The target is a lipocalin-like domain-containing protein from Flavobacterium: MKKVLGLSLALAFFASCSDDDGPVDMGKLTRKWYQVSTEANGETEPYDENEVCGKDYIEFISGGTFKSVDVYDCDGTMPLMDTSTDTYTTSGHTITVGSGSNTGSVTVEKLNSNELKISYQDDWDGDGDEEKVIETYTSTP

The starting binder is a nanobody: EVQLVESGGGVVQPGGSLRLSCVASRIIVSVSNMAWYRQTPGNQRDWLATISFLGARGYADSVKGRFTVSRDNAKNTVYLQMNSLRPEDTALYYCRDTTDDYWGQGTLVTVSS

The two are predicted to dock like this:
Amino acid sequence: MKKVLGLSLALAFFASCSDDDGPVDMGKLTRKWYQVSTEANGETEPYDENEVCGKDYIEFISGGTFKSVDVYDCDGTMPLMDTSTDTYTTSGHTITVGSGSNTGSVTVEKLNSNELKISYQDDWDGDGDEEKVIETYTSTP
Amino acid sequence: EVQLVESGGGVVQPGGSLRLSCVASRIIVSVSNMAWYRQTPGNQRDWLATISFLGARGYADSVKGRFTVSRDNAKNTVYLQMNSLRPEDTALYYCRDTTDDYWGQGTLVTVSS
């Protein structure tokens, strides 16, 4: 089920998302996505948790399977991985992972064949106030 | 009922390492944003690290480079790897589900010579 965008953006008053207001093509979602950075409170932190033998990634698979791969160590050049799966659905530009009362949701801010940006509200830095968090992913390993 | 159970605390020399675990029940770690905090007596809880359900990670400046948050979704567990421990890291350590605002009961870490 691949819906192409309909985001009407009368954007006289942006919250300061940097320069990322490109189109959202939900048809590009089904691929591997590798972490690039996380932005909160105007600060961007590059993702630096990858092992030398392989990168962490997430994957949205046709048919509604969400996969998460954490490369947690190396045995020589061989990656040692934790893999988990769950279901996902999409509705407009919202991705929901999980089912029943145990779900997490994110908003897609940008999506093309090379880049995925998602956002959500969370108390990311533990200060008691929720803020918009933006996670950026690339389809290039 | 939701439970977050921390373990792995103990007594360690300065410069040492510990790995804390937070085992969750009745919530699913893979769809939750999870965080670690610590508290010394008479003080508020200090945020240390967060892992989002999609795997993004953030750290307080005081622990960046020394502590690593991770998870094992198959075991419904979040970890805090603590390296290069200092006496000021002595505290009661808590995990938290920040998505639904649940807390564990804590595990004690003591760093002393």

The site is mostly β-strand. Binder Leu54, in CDR2, sits among the target's hydrophobic Ile58, Phe66, Val106 and Ile118, while CDR1 lies against target Val97, Asn102 and Thr103. Other binder residues meet the target's Trp124 and acidic side chains such as Asp122 and Glu135. Numbering runs sequentially along each chain rather than following an antibody scheme. All structures and outcomes here are computed predictions, not measurements.

## Round 1

Ile28Tyr, Leu54Lys and Thr98Arg together are predicted to impair binding severely. The variant cannot be placed reliably, so its contacts are unknown. A plausible cost is putting lysine's charge into the hydrophobic pocket that leucine fills. The start remains the incumbent.

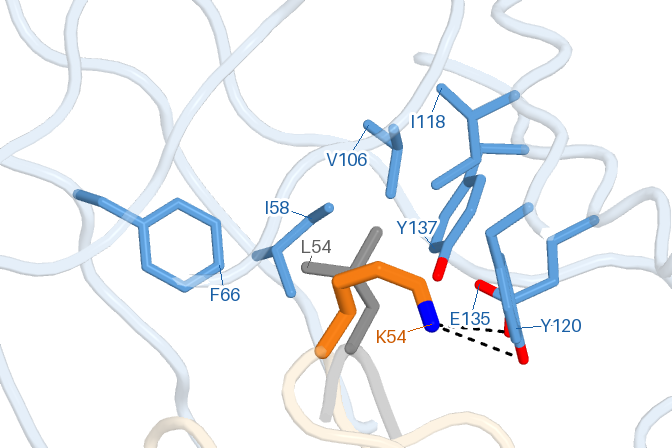
Leu54Lys near target Ile58, Phe66 and Val106, with the old side chain gray, the new one orange and target residues blue. In every panel, a dashed line is a polar contact in that particular model; the description keeps to bonds found in a majority of the models.

## Round 2

Leu54Arg, Arg57Met and Gly58Asn greatly underperform in silico, and the binding mode is uncertain. Position 54 again receives a charge, and methionine cannot keep Arg57's salt bridge to target Asp70. Either could contribute.

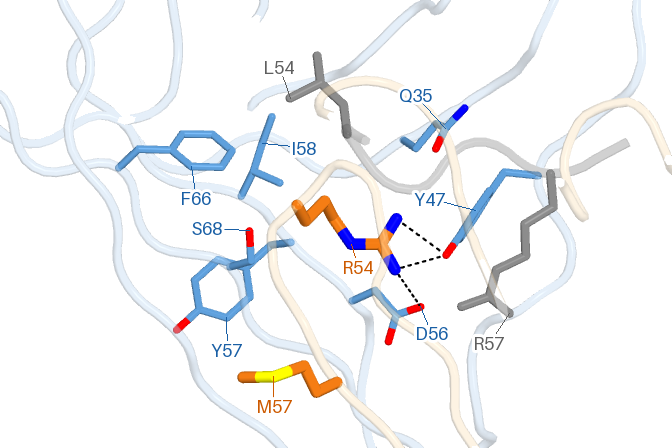
Leu54Arg and Arg57Met near target Tyr47, Ile58 and Phe66.

## Round 3

With Phe53Trp, Ala56Val and Arg57Asn, the design is far inferior by the score. In the incumbent, Phe53 rests on target Val97 and the Gly104 to Val106 strand, and Ala56 on target Glu135. Larger side chains may crowd both spots, though there is no dependable pose to check.

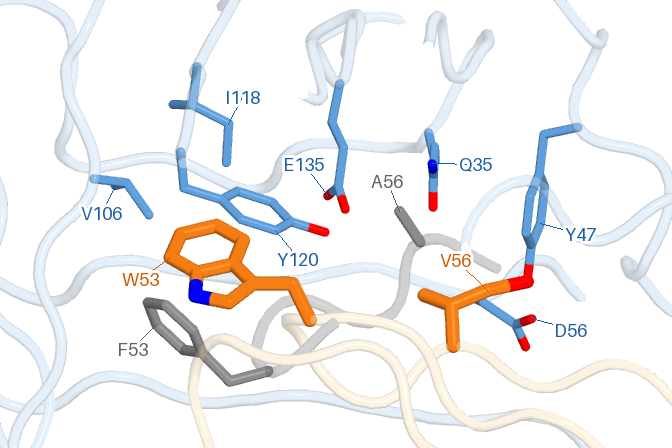
Phe53Trp and Ala56Val near target Val106, Tyr120 and Glu135.

## Round 4

Ser52Gly, Phe53Pro and Leu54Asn are predicted to impair binding sharply, leaving the placement unresolved. The edits remove the hydroxyl that bonds to target Glu135 and two large hydrophobic side chains. Proline may also distort CDR2.

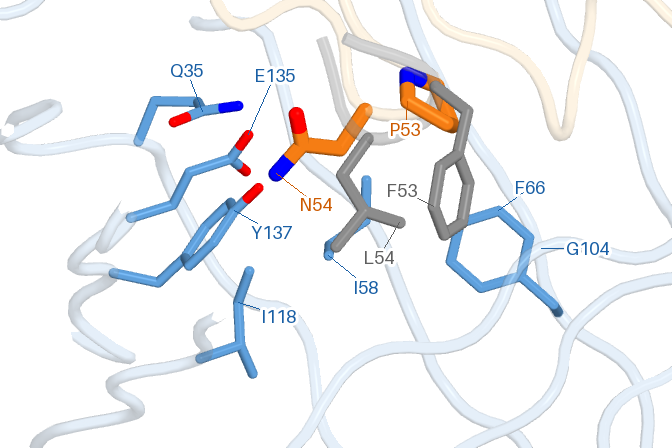
Leu54Asn and Phe53Pro, laid onto the earlier design's pose, near target Phe66, Gly104 and Ile118.

## Round 5

Val31Leu, Phe53Met and Leu54Phe greatly outperform the start in silico, and this variant becomes the incumbent. Phe54 keeps leucine's partners, adds target Phe60, Val97 and Tyr137, and hydrogen-bonds through its backbone to target Gln35. The ring probably fills the pocket more completely.

Leu31 additionally reaches target Gly98, while Met53 retains only target Gly104. Binder Thr50 loses its hydrogen bond to the target's Trp124 backbone, and binder Asn73 leaves target Ser84. Better hydrophobic packing seems to outweigh these losses, but no single edit can take the credit.

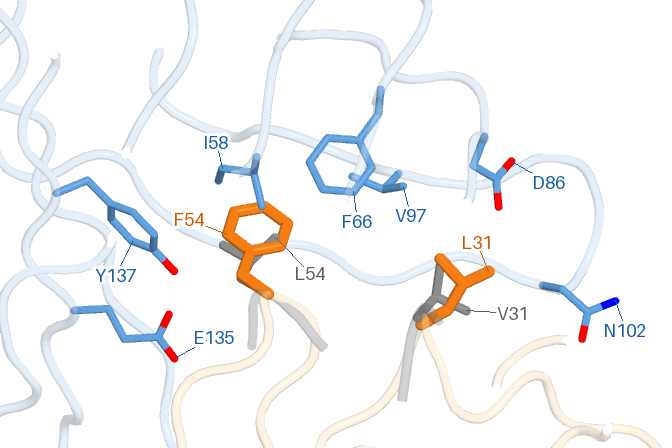
Leu54Phe and Val31Leu near target Phe66, Val97, Asn102 and Tyr137.

## Round 6

Asn33Tyr, Arg57Lys and Thr98Ile give a much inferior score and no trustworthy structure. In the incumbent, Asn33 touches target Asp122 and Thr98 hydrogen-bonds to it. A bulky ring and a nonpolar isoleucine may suit that carboxylate poorly.

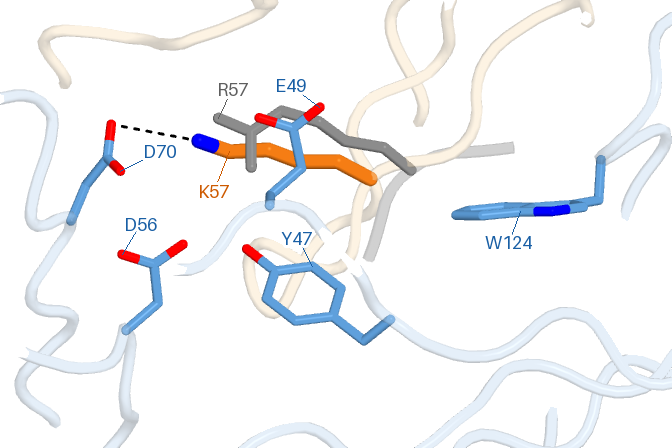
Arg57Lys near target Tyr47, Glu49 and Asp70.

## Round 7

Ile28Ser, Met53Leu and Asp100Ser underperform the incumbent in silico. The smaller Ser28 only grazes target Asn102, where isoleucine made good contact. Leu53 still meets target Gly104, and position 100 has no stable partner either way. Elsewhere, binder Arg96 gains contacts with target Asp123, while binder Trp47 loses target Gly126. Reduced packing is a possible cause.

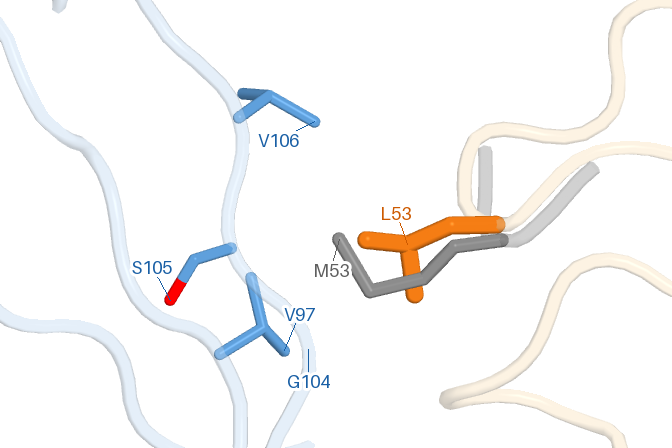
Met53Leu near target Val97, Gly104 and Val106.

## Round 8

For Arg26Lys, Ser52Asn and Thr98Ile, the prediction is heavily impaired binding, with no settled pose. Arg26 is peripheral, so suspicion falls on the two lost hydroxyls: Ser52 bonds to target Glu135, and Thr98 to target Asp122.

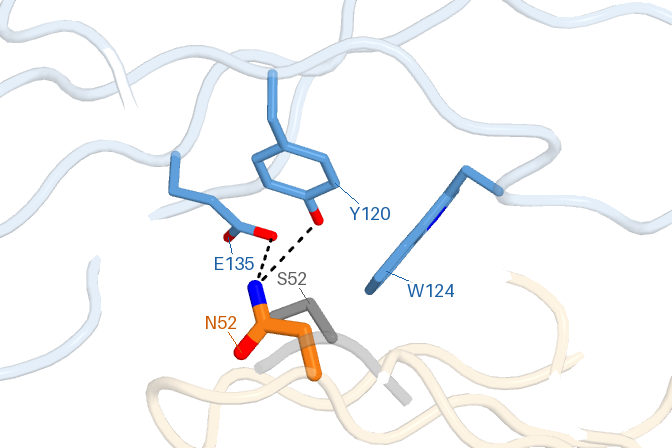
Ser52Asn near target Tyr120, Trp124 and Glu135.

## Round 9

Ile28Leu, Phe54Asn and Gly58Ala are far inferior by the score. The new contacts cannot be read, but small, polar asparagine would probably leave much of Phe54's hydrophobic pocket empty.

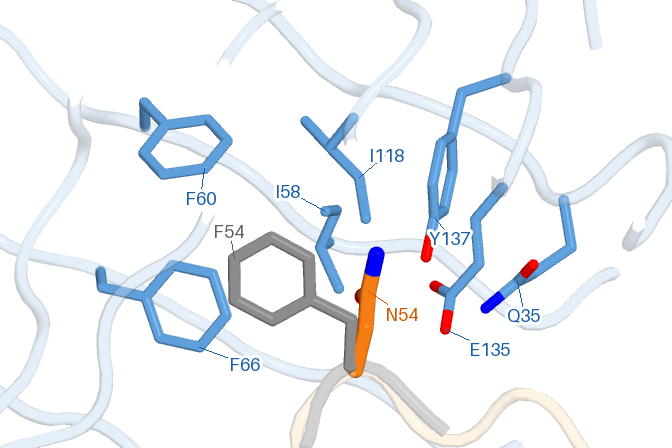
Phe54Asn, laid onto the earlier design's pose, near target Ile58, Phe60 and Phe66.

## Round 10

Thr50Ile, Gly58Ala and Arg96Lys are predicted to improve binding, and all three join the incumbent. Ile50 keeps threonine's contact with target Trp124, and Ala58 rests against that residue where glycine only brushed it. Binder Ala56 also gains contact with this tryptophan as binder Trp47 loses it.

A more nonpolar surround for the indole plausibly helps, even though Lys96 gives up the salt bridge to target Asp123. Gly58Ala also appears in round 9, a reminder that a losing combination does not condemn each of its edits.

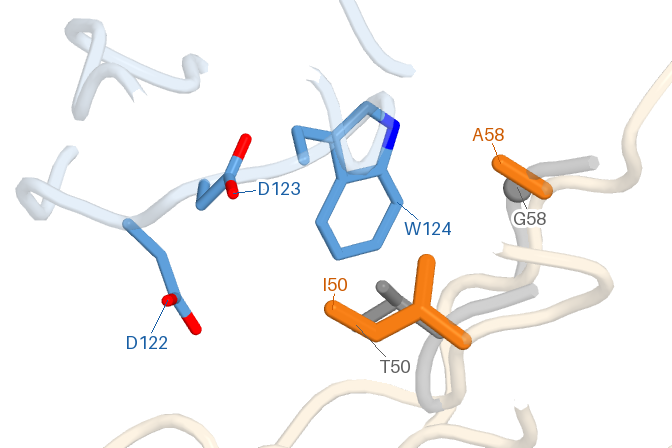
Thr50Ile and Gly58Ala near target Asp122, Asp123 and Trp124.

## Round 11

Leu31Ala, Phe54Trp and Tyr59His underperform by a wide margin in silico. Ala31 retains only target Thr103. Trp54 stays in the pocket but trades target Ile58 and Tyr137 for Ile95 and Tyr120. His59 gains a hydrogen bond to target Glu49, apparently too little to offset the thinner CDR1 packing and altered pocket fit.

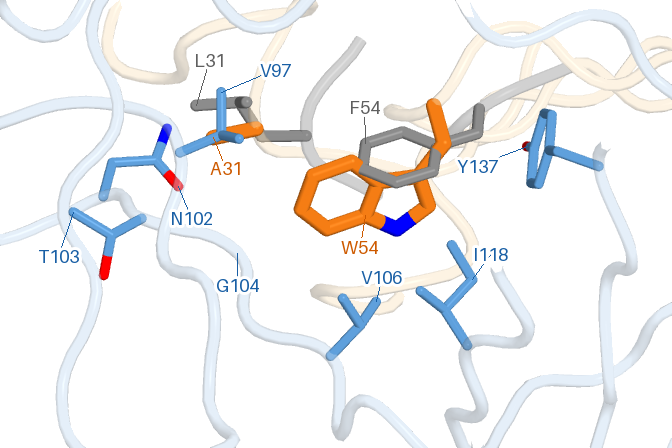
Phe54Trp and Leu31Ala near target Val97, Thr103 and Ile118.

## Round 12

The variant with Leu31Val, Ser52Leu and Arg57Glu is greatly inferior by the score, and its orientation is unclear. Leu52 cannot keep serine's hydrogen bond to target Glu135, and Glu57 would likely repel target Glu49, now arginine's salt-bridge partner. Valine also shortens the reach of position 31.

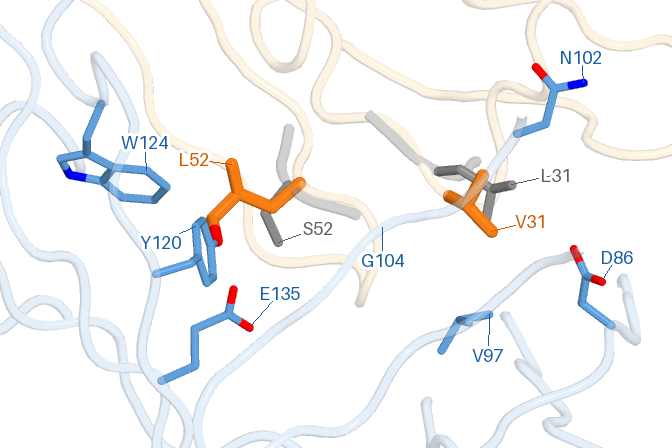
Leu31Val and Ser52Leu near target Val97, Trp124 and Glu135.

## Round 13

Phe54Tyr, Arg57Lys and Thr98Pro are predicted to impair binding greatly. The pose shifts: Tyr54 hydrogen-bonds to the target's Ser105 backbone and loses much of the pocket, including Ile58, Phe60 and Phe66. Its hydroxyl may be hard to bury there. Pro98 loses the bond to target Asp122, and binder Asn33 also leaves that residue. Lys57 exchanges target Glu49 for salt bridges to Asp56 and Asp70, without rescuing the design.

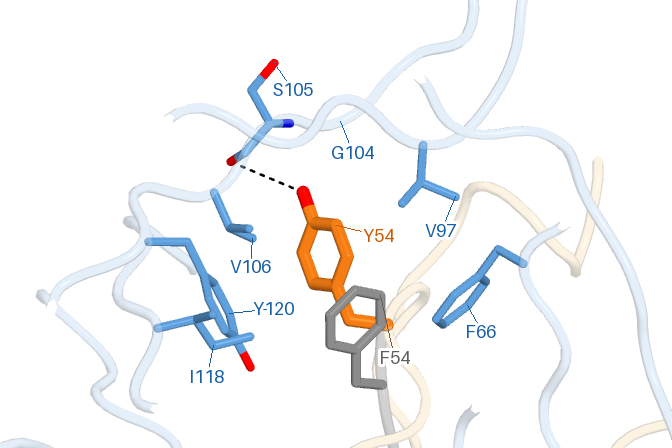
Phe54Tyr near target Phe66, Ser105 and Tyr120.

## Round 14

Met53Leu, Ala58Gly and Thr99Ser are inferior to the incumbent by the score. Leu53 keeps target Gly104 but loses Val97, which methionine now reaches. Gly58 and Ala56 both give up packing against target Trp124, while position 99 hardly engages either way. These losses seem to outweigh the contacts regained by binder Arg57 with target Asp70 and binder Asn73 with target Ser84.

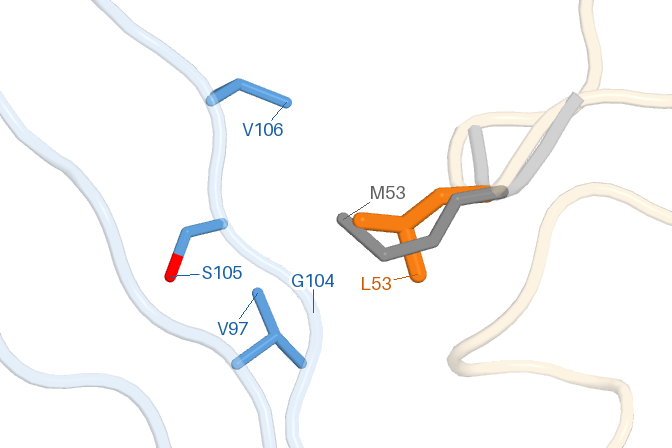
Met53Leu beside target Val97, Gly104 and Ser105.

## Round 15

Leu31Phe, Phe54Met and Tyr59Phe strongly underperform in silico and yield no reliable complex. All three replacements are hydrophobic, so shape may matter: flexible methionine may fill the pocket less well than a ring, and Phe31 may be too bulky beside target Val97 and Asn102.

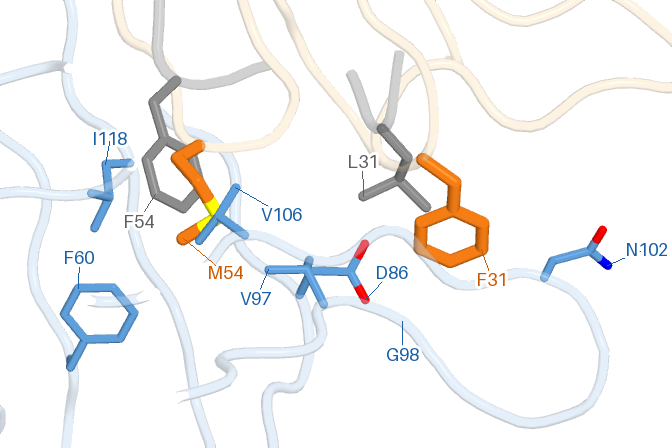
Phe54Met and Leu31Phe near target Phe60, Val97 and Asn102.

## Round 16

With Ile28Asp, Asn33Asp and Tyr59Phe, predicted binding is greatly impaired. Asp28 lies near target Asp86, and Asp33 faces target Asp122, to which asparagine hydrogen-bonded. Repulsion between like charges is the likely problem. Phe59 stays marginal, while binder Arg57 loses its salt bridge to target Glu49 and gains a hydrogen bond to target Tyr47.

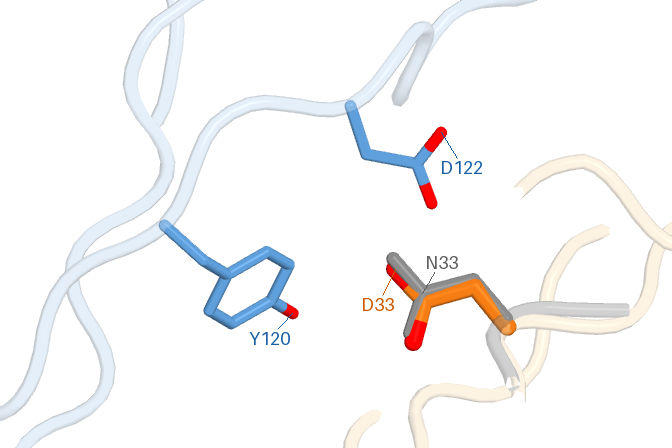
Asn33Asp near target Tyr120 and Asp122.

## The resulting design

The best design combines Val31Leu, Phe53Met and Leu54Phe with Thr50Ile, Gly58Ala and Arg96Lys. It is far superior to the start by the score, and its interface is predicted with confidence.

Its sequence: EVQLVESGGGVVQPGGSLRLSCVASRIIVSLSNMAWYRQTPGNQRDWLAIISMFGARAYADSVKGRFTVSRDNAKNTVYLQMNSLRPEDTALYYCKDTTDDYWGQGTLVTVSS

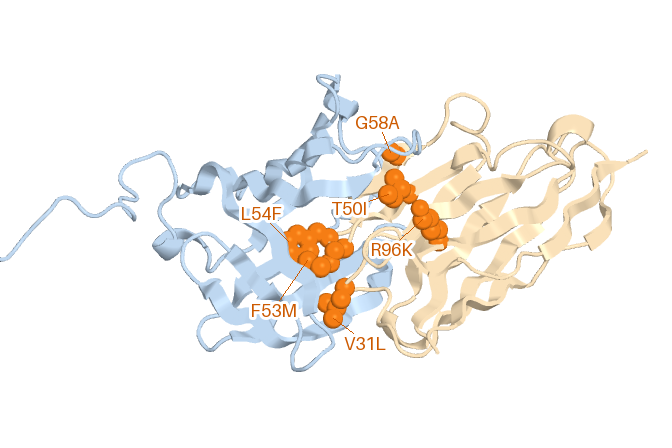
The whole final complex, with the target pale blue, the binder pale orange and side chains that differ from the start as orange spheres.

The predictions favor a binder that covers two hydrophobic features of the target. For the pocket lined by Ile58, Phe60, Phe66, Val106 and Ile118, they favor phenylalanine at binder position 54, with Leu31 and Met53 on the neighboring surface. Around target Trp124, they favor the nonpolar Ile50, Ala56 and Ala58.

The target's acidic residues appear to want small hydrogen-bond donors or positive charge: binder Asn33 and Thr98 for target Asp122, Ser52 for target Glu135, and Arg57 for target Glu49.

The predictions argue against charged or polar residues at binder position 54, and variants with tryptophan, tyrosine or methionine there also lose. They likewise disfavor acids at 28, 33 and 57, and replacing the hydroxyl side chains at 52 and 98. Since every round changes three residues at once, these preferences remain inferences from combinations.